The target is an MD-2-related lipid-recognition domain-containing protein from the nematode genus Bursaphelenchus, and the sequence used here may be only one domain of it. Proteins of this family typically bind lipids. The binder is a 64-residue minibinder built from three helices. Every structure and every binding outcome below was computed, not measured, and any of them could be wrong.

Target sequence: MKLFLLCFLATVSAFPQNVIDDVHVLEDCAFPNNTDTKFHTYNCDDNVQIQVIDAVVLNRDTQQEIYPVDVKVPLLIKLRSKNNGDPITSNKVDVELAEFSKSWVTRKCQWNSVPTFGLLKNIDGCEFAKNCPLQSGDLDLLLPLDLSKYSKILKFLTGNKAYQLKIVMKDDKNENRPISCVMAQLKFSS

Starting binder sequence: MEDVEEVIRAFEGGDEEQLERHLVFFQRKLREAIEKGASEERIEELRRIVRRLKELIAEARRAQ

A model of the two together, with the target as the first chain:
């Protein structure tokens, strides 16, 4: 049986199970903030000690800028920053992942949470020795991002959507007080 | 399919709200995979994840 529409075009047969002409496809959202072509970052908390000025994504081995972000290579996010307070001797990093996609409820494009399974929580910010201590004044924050070891997350990501990382650094020697908050919006290569 | 079992195991311990957010994500991925004609194996992986999340959410609701 094919679906009958109440339109004046009475050519539609009644309801066959496999012939629904209106496939309700979740349309891809347009890339926000020119993320189809460039890395986009901003500070997500104006009340924290460390503020980011600009950012770039590098291939860690070649030190060449890379965009879209290739998840198969070892990546380095380099954040040119300013520490407006005292040196921070040790820090931990939390990363939240979101996908820019349509919500079923609002039918609008929005940032929707992507599961990270706790794998991107409490990351040792001192893994790069240059990140500990975080000196006062001008500094480069170096975030190594080896996505290849997070295959549980990667297999569900796609190159035709924008993604967002919320990167929060905490002073783990001072009650995990937040010291930096950065949104990084990007596109993955296919 | 071993990484599907790892993914499923990672859900065990989440609260109901977290599990529901995971369900929304994987239901979307399943719908996309079916529409794009992904492999039978890929679609089955996503179905198993969705099924398990629904079970865990039901369990969490009963425990309250």

The site combines greasy surface with charge. The target offers Phe156 on a helix, Phe117 and Pro115 on a loop, and Trp104 nearby. Around them sit the target's Lys152, Lys155 and Lys161, with Glu99 as the acidic exception. In the starting model, binder helix 1 placed Val7, Ala10 and Phe11 against the target's Phe117, and Asp3 in a salt bridge with its Lys155. Helix 2 ran through the middle of the site: Phe25 lay against the target's Val114, Pro115 and Phe156, Arg28 and Lys29 paired with its Glu99, and Glu32 paired with its Lys161. Helix 3 added Leu46 and Ile49 against the target's Phe156, and Glu45 in a salt bridge with its Lys155. This was the first parent, and each design was compared with the parent of its time.

## p.Glu35Phe + p.Ile49Arg

Here's the takeaway for p.Glu35Phe + p.Ile49Arg: binding was predicted to deteriorate, and the parent was kept. On helix 2, Glu35 had rested against the target's Val25; on helix 3, Ile49 had covered the target's Phe156. Neither new side chain could be placed with confidence. Putting a charged arginine where an apolar residue had met Phe156 may have contributed, but this design cannot separate the two mutations.

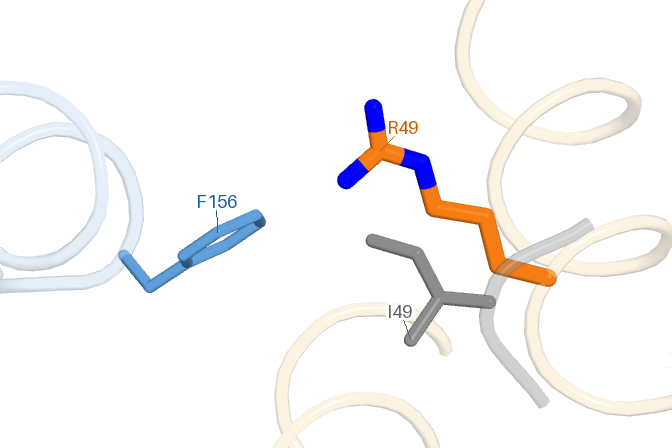
Close-up of p.Ile49Arg, with the variant laid onto the earlier design's pose: old side chain gray, new one orange, and the target's Phe156 blue. Only one of the repeated predictions is pictured each time, with dashes for its possible hydrogen bonds; only those that persist from model to model count as bonds in the text.

## p.Arg31Lys

With p.Arg31Lys introduced, the predicted affinity of the binder for the target held about steady, and the parent was kept. Arg31, on helix 2, had lain against the target's Trp104. The lysine contacted the target's Leu26 instead. Both side chains are long and positively charged, which may be why the exchange made little difference.

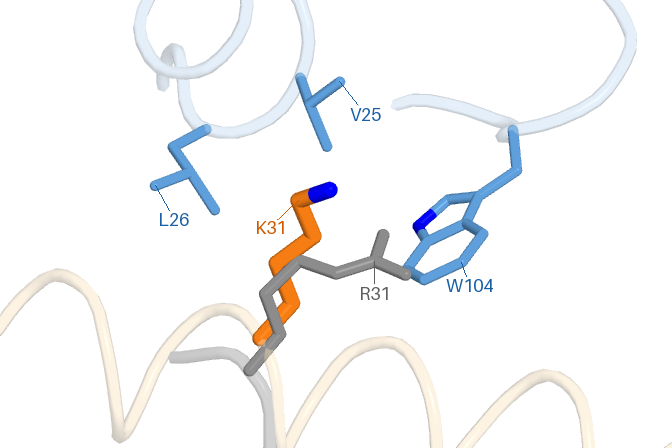
Close-up of p.Arg31Lys, with the target's Val25, Leu26 and Trp104.

## p.Glu32Gln

Introduce p.Glu32Gln and what you got was a predicted decline in binding, so the parent stayed. Glu32, on helix 2, had formed a salt bridge with the target's Lys161. Glutamine is close to glutamate in size but carries no charge, and its contacts could not be modelled with confidence. Losing the negative charge opposite a lysine is the likely reason.

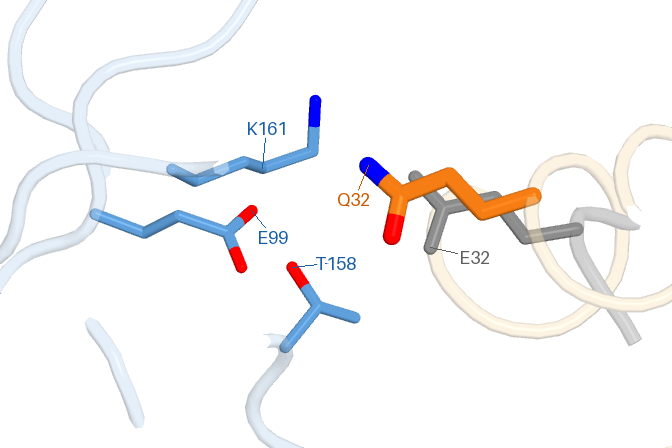
Close-up of p.Glu32Gln, with the target's Glu99, Thr158 and Lys161.

## p.His22Ser

Here's the takeaway for p.His22Ser: binding was predicted to improve, and this design became the parent. Residue 22, near the start of helix 2, touched the target's Pro115 both before and after, so the contacts alone don't explain the gain. A smaller side chain may simply sit more comfortably beside the proline.

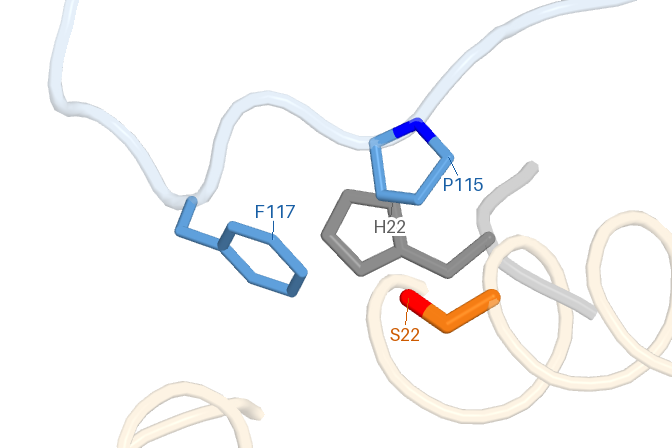
Close-up of p.His22Ser, with the target's Pro115 and Phe117.

## p.Ile49Gln

With p.Ile49Gln introduced, the predicted affinity fell by a large margin, and the parent was kept. Ile49, on helix 3, had covered the target's Phe156. The glutamine could not be placed confidently there. A polar side chain is probably a poor substitute for an apolar one against a phenylalanine, and here the mutation was tested by itself.

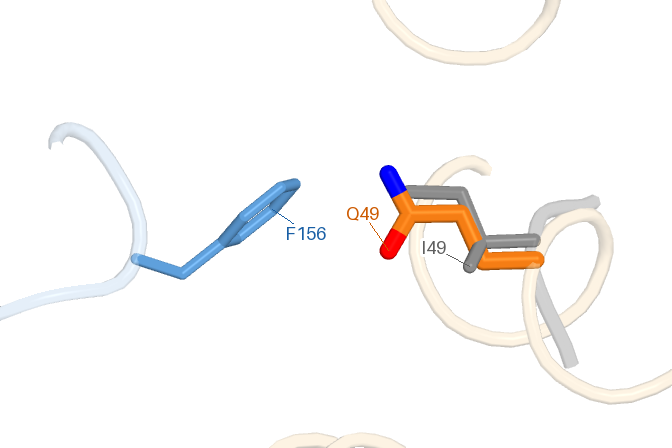
Close-up of p.Ile49Gln, with the target's Phe156.

## p.Glu32Gln, on the new parent

Introduce p.Glu32Gln again, now with Ser22 in place, and what you got was once more a predicted decline in binding; the parent was kept. Glu32 had paired with the target's Lys161 while lying uncomfortably near its Glu99. Glutamine removed that repulsion but kept only a marginal contact with Lys161, and the binder's Arg28 lost a hydrogen bond to the target's Ser101. The lost salt bridge seems to have mattered more than the relief from Glu99.

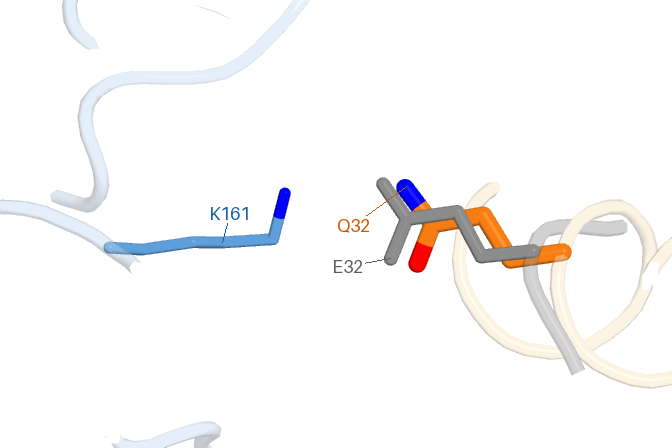
Close-up of p.Glu32Gln, with the target's Lys161.

## p.Arg21Ile

Here's the takeaway for p.Arg21Ile: binding was predicted to improve, and the design became the parent. Arg21, on helix 2, had made only slight contact with the target's Ser113. Isoleucine lay firmly against both Ser113 and Pro115. An apolar side chain probably suits the proline better than a charged one. The gain came even though, on helix 3, Glu45 lost its salt bridge with the target's Lys155 and Leu46 its contact with the target's Phe156.

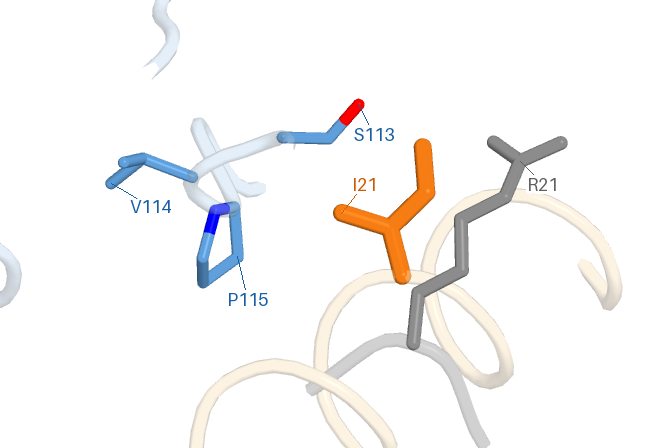
Close-up of p.Arg21Ile, with the target's Ser113, Val114 and Pro115.

## p.Phe25Tyr

With p.Phe25Tyr introduced, the predicted affinity fell, and the parent was kept. Phe25, at the centre of helix 2, had met the target's Val114, Pro115 and Phe156, and tyrosine touched the same three. The likeliest cost is the added polar hydroxyl in largely apolar surroundings. Neighbouring contacts also weakened: the binder's Ile21 came away from the target's Pro115, and its Val7 from Phe156.

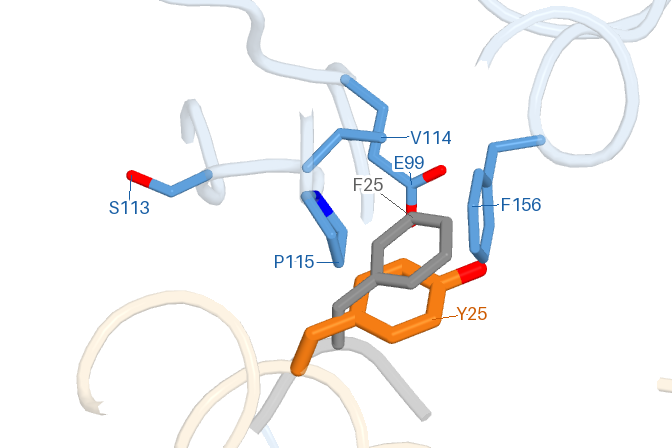
Close-up of p.Phe25Tyr, with the target's Glu99, Ser113, Val114, Pro115 and Phe156.

## p.Phe11Met + p.Gly14Gln + p.Glu35Gly

Introduce p.Phe11Met + p.Gly14Gln + p.Glu35Gly and what you got was a predicted improvement in binding, which made this the parent. On helix 1, Met11 kept the contact with the target's Phe117 that Phe11 had made. Gln14, in the loop after that helix, reached Phe117 too, where glycine had no side chain to offer. Residue 35, on helix 2, had no lasting contact before or after. The binder's Glu45 also regained its salt bridge with the target's Lys155. The extra reach of Gln14 may have helped, but the three mutations were never tested apart.

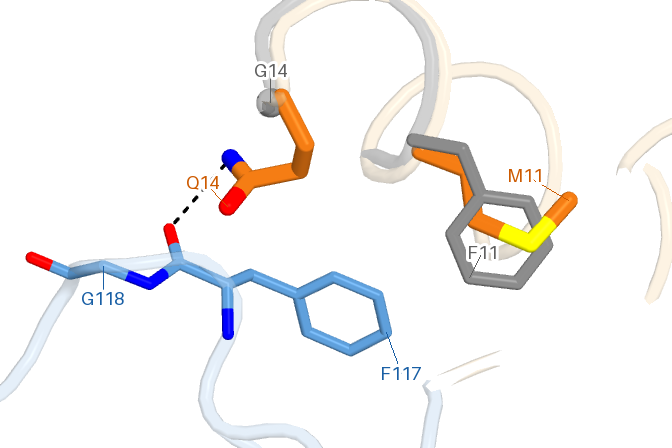
Close-up of p.Phe11Met and p.Gly14Gln, with the old binder laid onto the new pose and the target's Phe117 and Gly118.

## p.Val7Ile + p.Ile21Met + p.Arg31Phe

Here's the takeaway for p.Val7Ile + p.Ile21Met + p.Arg31Phe: predicted binding held about steady, and the parent was kept. On helix 1, Ile7 extended Val7's contact with the target's Lys152 to Phe117 and Phe156. On helix 2, Met21 stayed on the target's Ser113 and Phe31 on its Trp104. Against those gains, the binder's Arg28 gave up its salt bridge with the target's Glu99, which may have offset them.

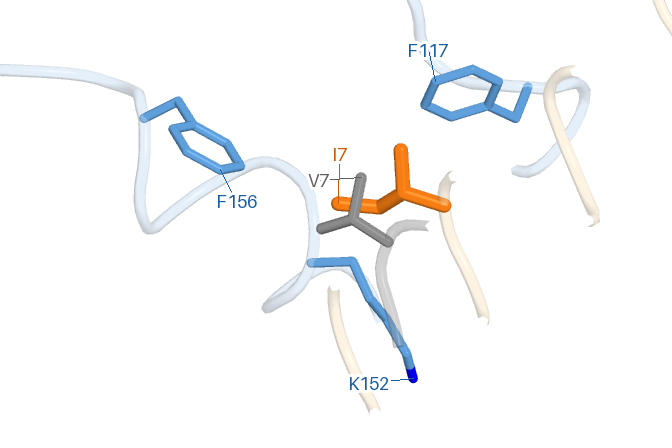
Close-up of p.Val7Ile, with the target's Phe117, Lys152 and Phe156.

## p.Phe25Leu

With p.Phe25Leu introduced, the predicted affinity fell by a large margin, and the parent was kept. Phe25 had touched the target's Val114, Pro115, Ile153 and Phe156; leucine held only Pro115. The whole binder settled differently on the target, and Glu45 lost its salt bridge with the target's Lys155. The smaller, non-aromatic side chain probably could not fill the space.

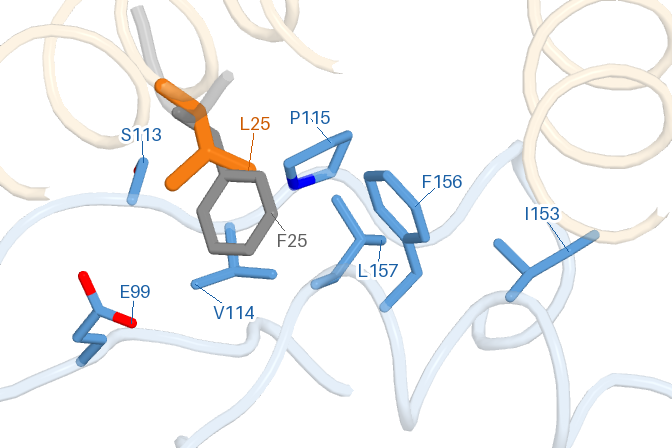
Close-up of p.Phe25Leu, with the target's Glu99, Ser113, Val114, Pro115, Ile153, Phe156 and Leu157.

## p.Glu6Lys

Introduce p.Glu6Lys and what you got was no clear shift in predicted binding, so the parent stayed. Glu6, on helix 1, had lain against the target's Lys152, and the new lysine made only a glancing contact. Two like charges should not attract, so the steady result suggests that this contact contributed little in the first place.

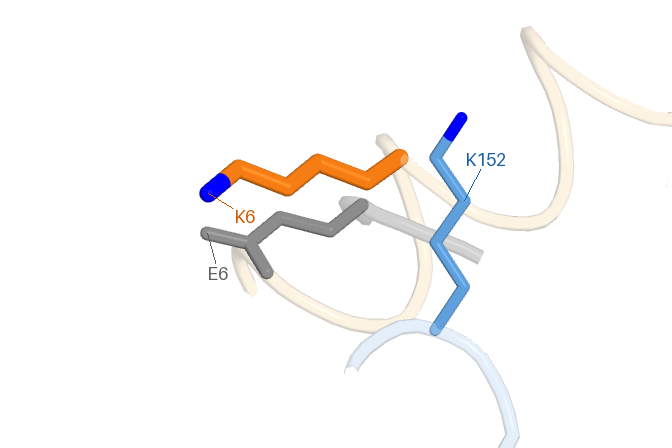
Close-up of p.Glu6Lys, with the target's Lys152.

## p.Ser22Leu

Here's the takeaway for p.Ser22Leu: binding was predicted to deteriorate, and the parent was kept. Ser22 had touched the target's Pro115; leucine touched both Pro115 and Phe117. More apolar contact did not help, so the larger side chain may be a strain at this spot on helix 2.

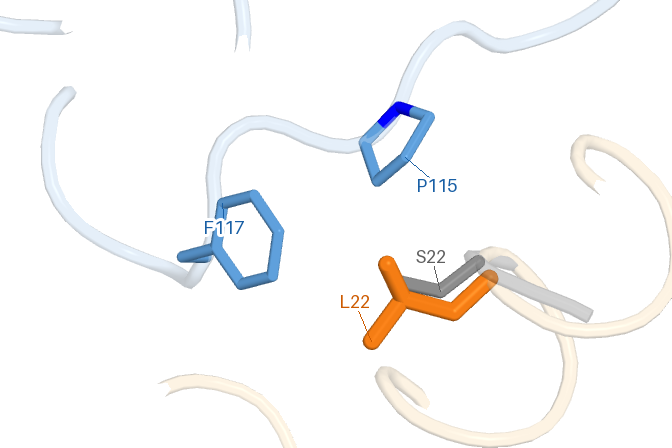
Close-up of p.Ser22Leu, with the target's Pro115 and Phe117.

## p.Ser22Asp

With p.Ser22Asp introduced, the predicted affinity held about steady, and the parent was kept. Aspartate, like Ser22, lay against the target's Pro115. It is also small and polar, which may be why the charge it brought made little difference.

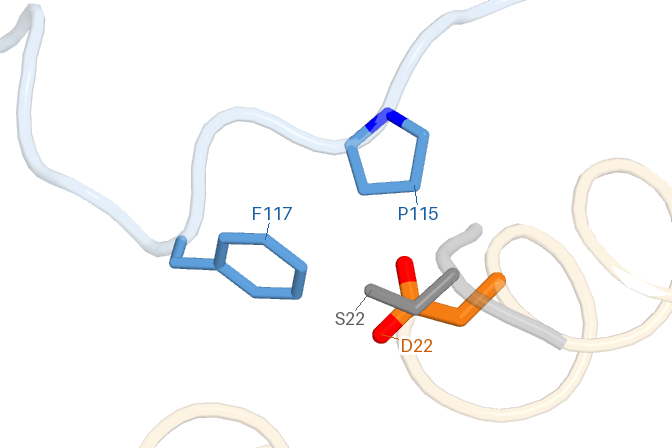
Close-up of p.Ser22Asp, with the target's Pro115 and Phe117.

## p.Val7Ile + p.Gln18Glu + p.Val24Gly

Introduce p.Val7Ile + p.Gln18Glu + p.Val24Gly and what you got was a predicted improvement in binding; this became the parent. On helix 1, Ile7 kept the target's Lys152 and added its Phe156, a plausible benefit of the larger apolar side chain. On helix 2, residue 18 stayed at the margin near the target's Lys121, and residue 24 had no lasting contact either way. The mutations came together, so the credit cannot be assigned.

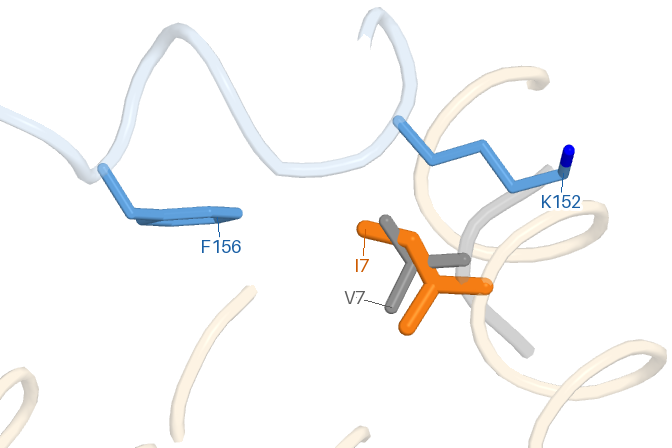
Close-up of p.Val7Ile, with the target's Lys152 and Phe156.

## p.Leu53Ala + p.Ala60Val

Here's the takeaway for p.Leu53Ala + p.Ala60Val: binding was predicted to improve, and the design became the parent. Both positions lie on helix 3, and neither had a lasting contact with the target before or after. The contacts offer no explanation.

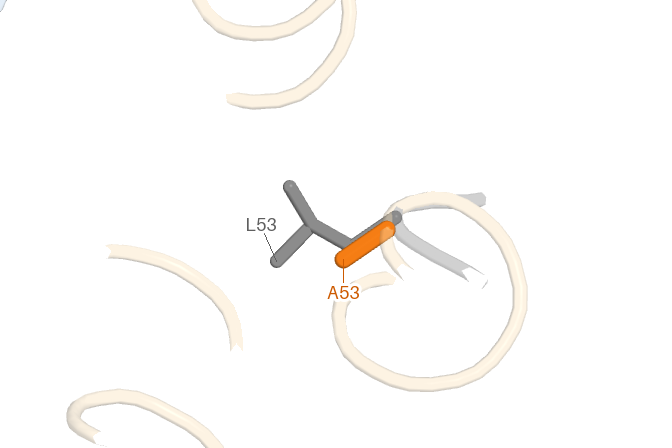
Close-up of p.Leu53Ala, where no target residue is close enough to be drawn.

## p.Phe25Leu, on the new parent

With p.Phe25Leu introduced again, the predicted affinity fell, and the parent was kept. Phe25 now touched the target's Glu99, Val114, Pro115 and Phe156, and leucine again kept only Pro115. The binder's Lys29 also lost its salt bridge with the target's Glu99. As before, leucine was probably too small to replace the aromatic ring.

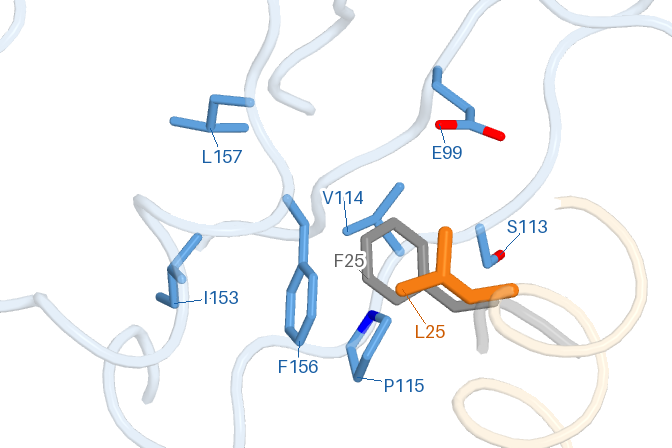
Close-up of p.Phe25Leu, with the target's Glu99, Ser113, Val114, Pro115, Ile153, Phe156 and Leu157.

## p.Ala10Gly + p.Arg31Ile + p.Leu46Ile

Introduce p.Ala10Gly + p.Arg31Ile + p.Leu46Ile and what you got was no clear shift in predicted binding, so the parent stayed. On helix 1, Gly10 nearly lost the target's Phe117, as expected without a side chain. On helix 2, Ile31 left the target's Trp104 for its Asp22 and Val25. On helix 3, Ile46 stayed on the target's Phe156, as a similar apolar residue might.

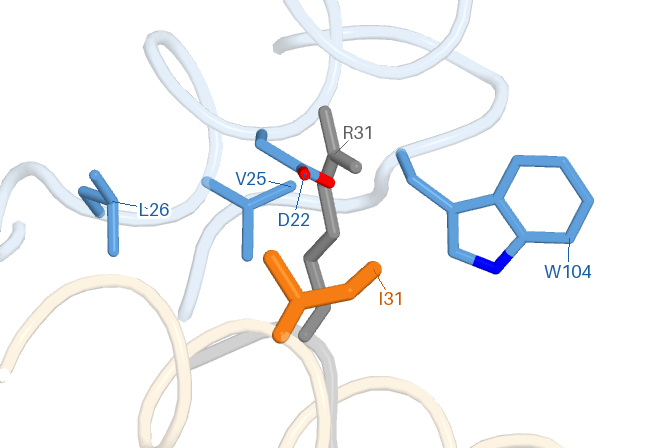
Close-up of p.Arg31Ile, with the target's Asp22, Val25, Leu26 and Trp104.

## What this target wants from a binder

The best design was the parent left standing after p.Leu53Ala + p.Ala60Val, and it was predicted to bind far better than the start.

Final binder sequence: MEDVEEIIRAMEGQDEEELEISLGFFQRKLREAIGKGASEERIEELRRIVRRAKELIAEVRRAQ

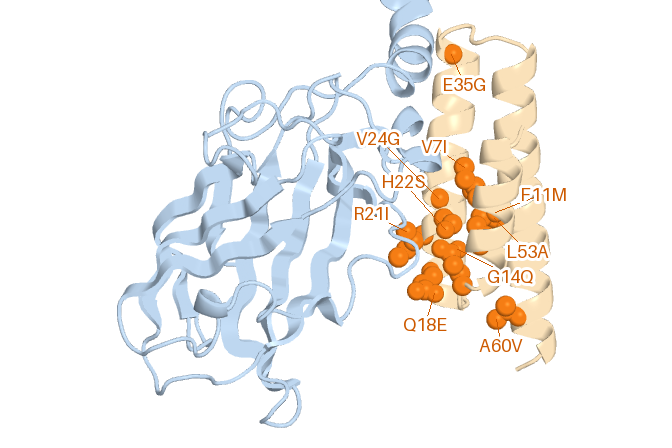
The whole final complex, target pale blue and binder pale orange, with the side chains that differ from the start as orange spheres.

The predictions favor a phenylalanine at binder position 25, set among the target's Val114, Pro115 and Phe156; both tyrosine and leucine were predicted to cost affinity. Position 32 calls for a negative charge facing the target's Lys161, since glutamine was worse on two parents. Position 49 favors an apolar residue. Glutamine alone was much worse there and arginine was worse alongside another mutation, although Ile49 is not among the final model's confident contacts.

Beside the target's Pro115, position 22 favors something small and polar: serine beat histidine, aspartate matched serine, and leucine was worse despite touching more. Position 21 favors an apolar side chain over arginine. Isoleucine at position 7 and glutamine at position 14 are reasonable choices for reaching the target's Phe156 and Phe117, but each was tested only in company. Position 31 looks permissive, and position 6 tolerated a reversal of charge.

What to avoid, then, is trimming or adding polarity to the central aromatic, neutralizing the partner of Lys161, and judging a mutation by its contact count alone.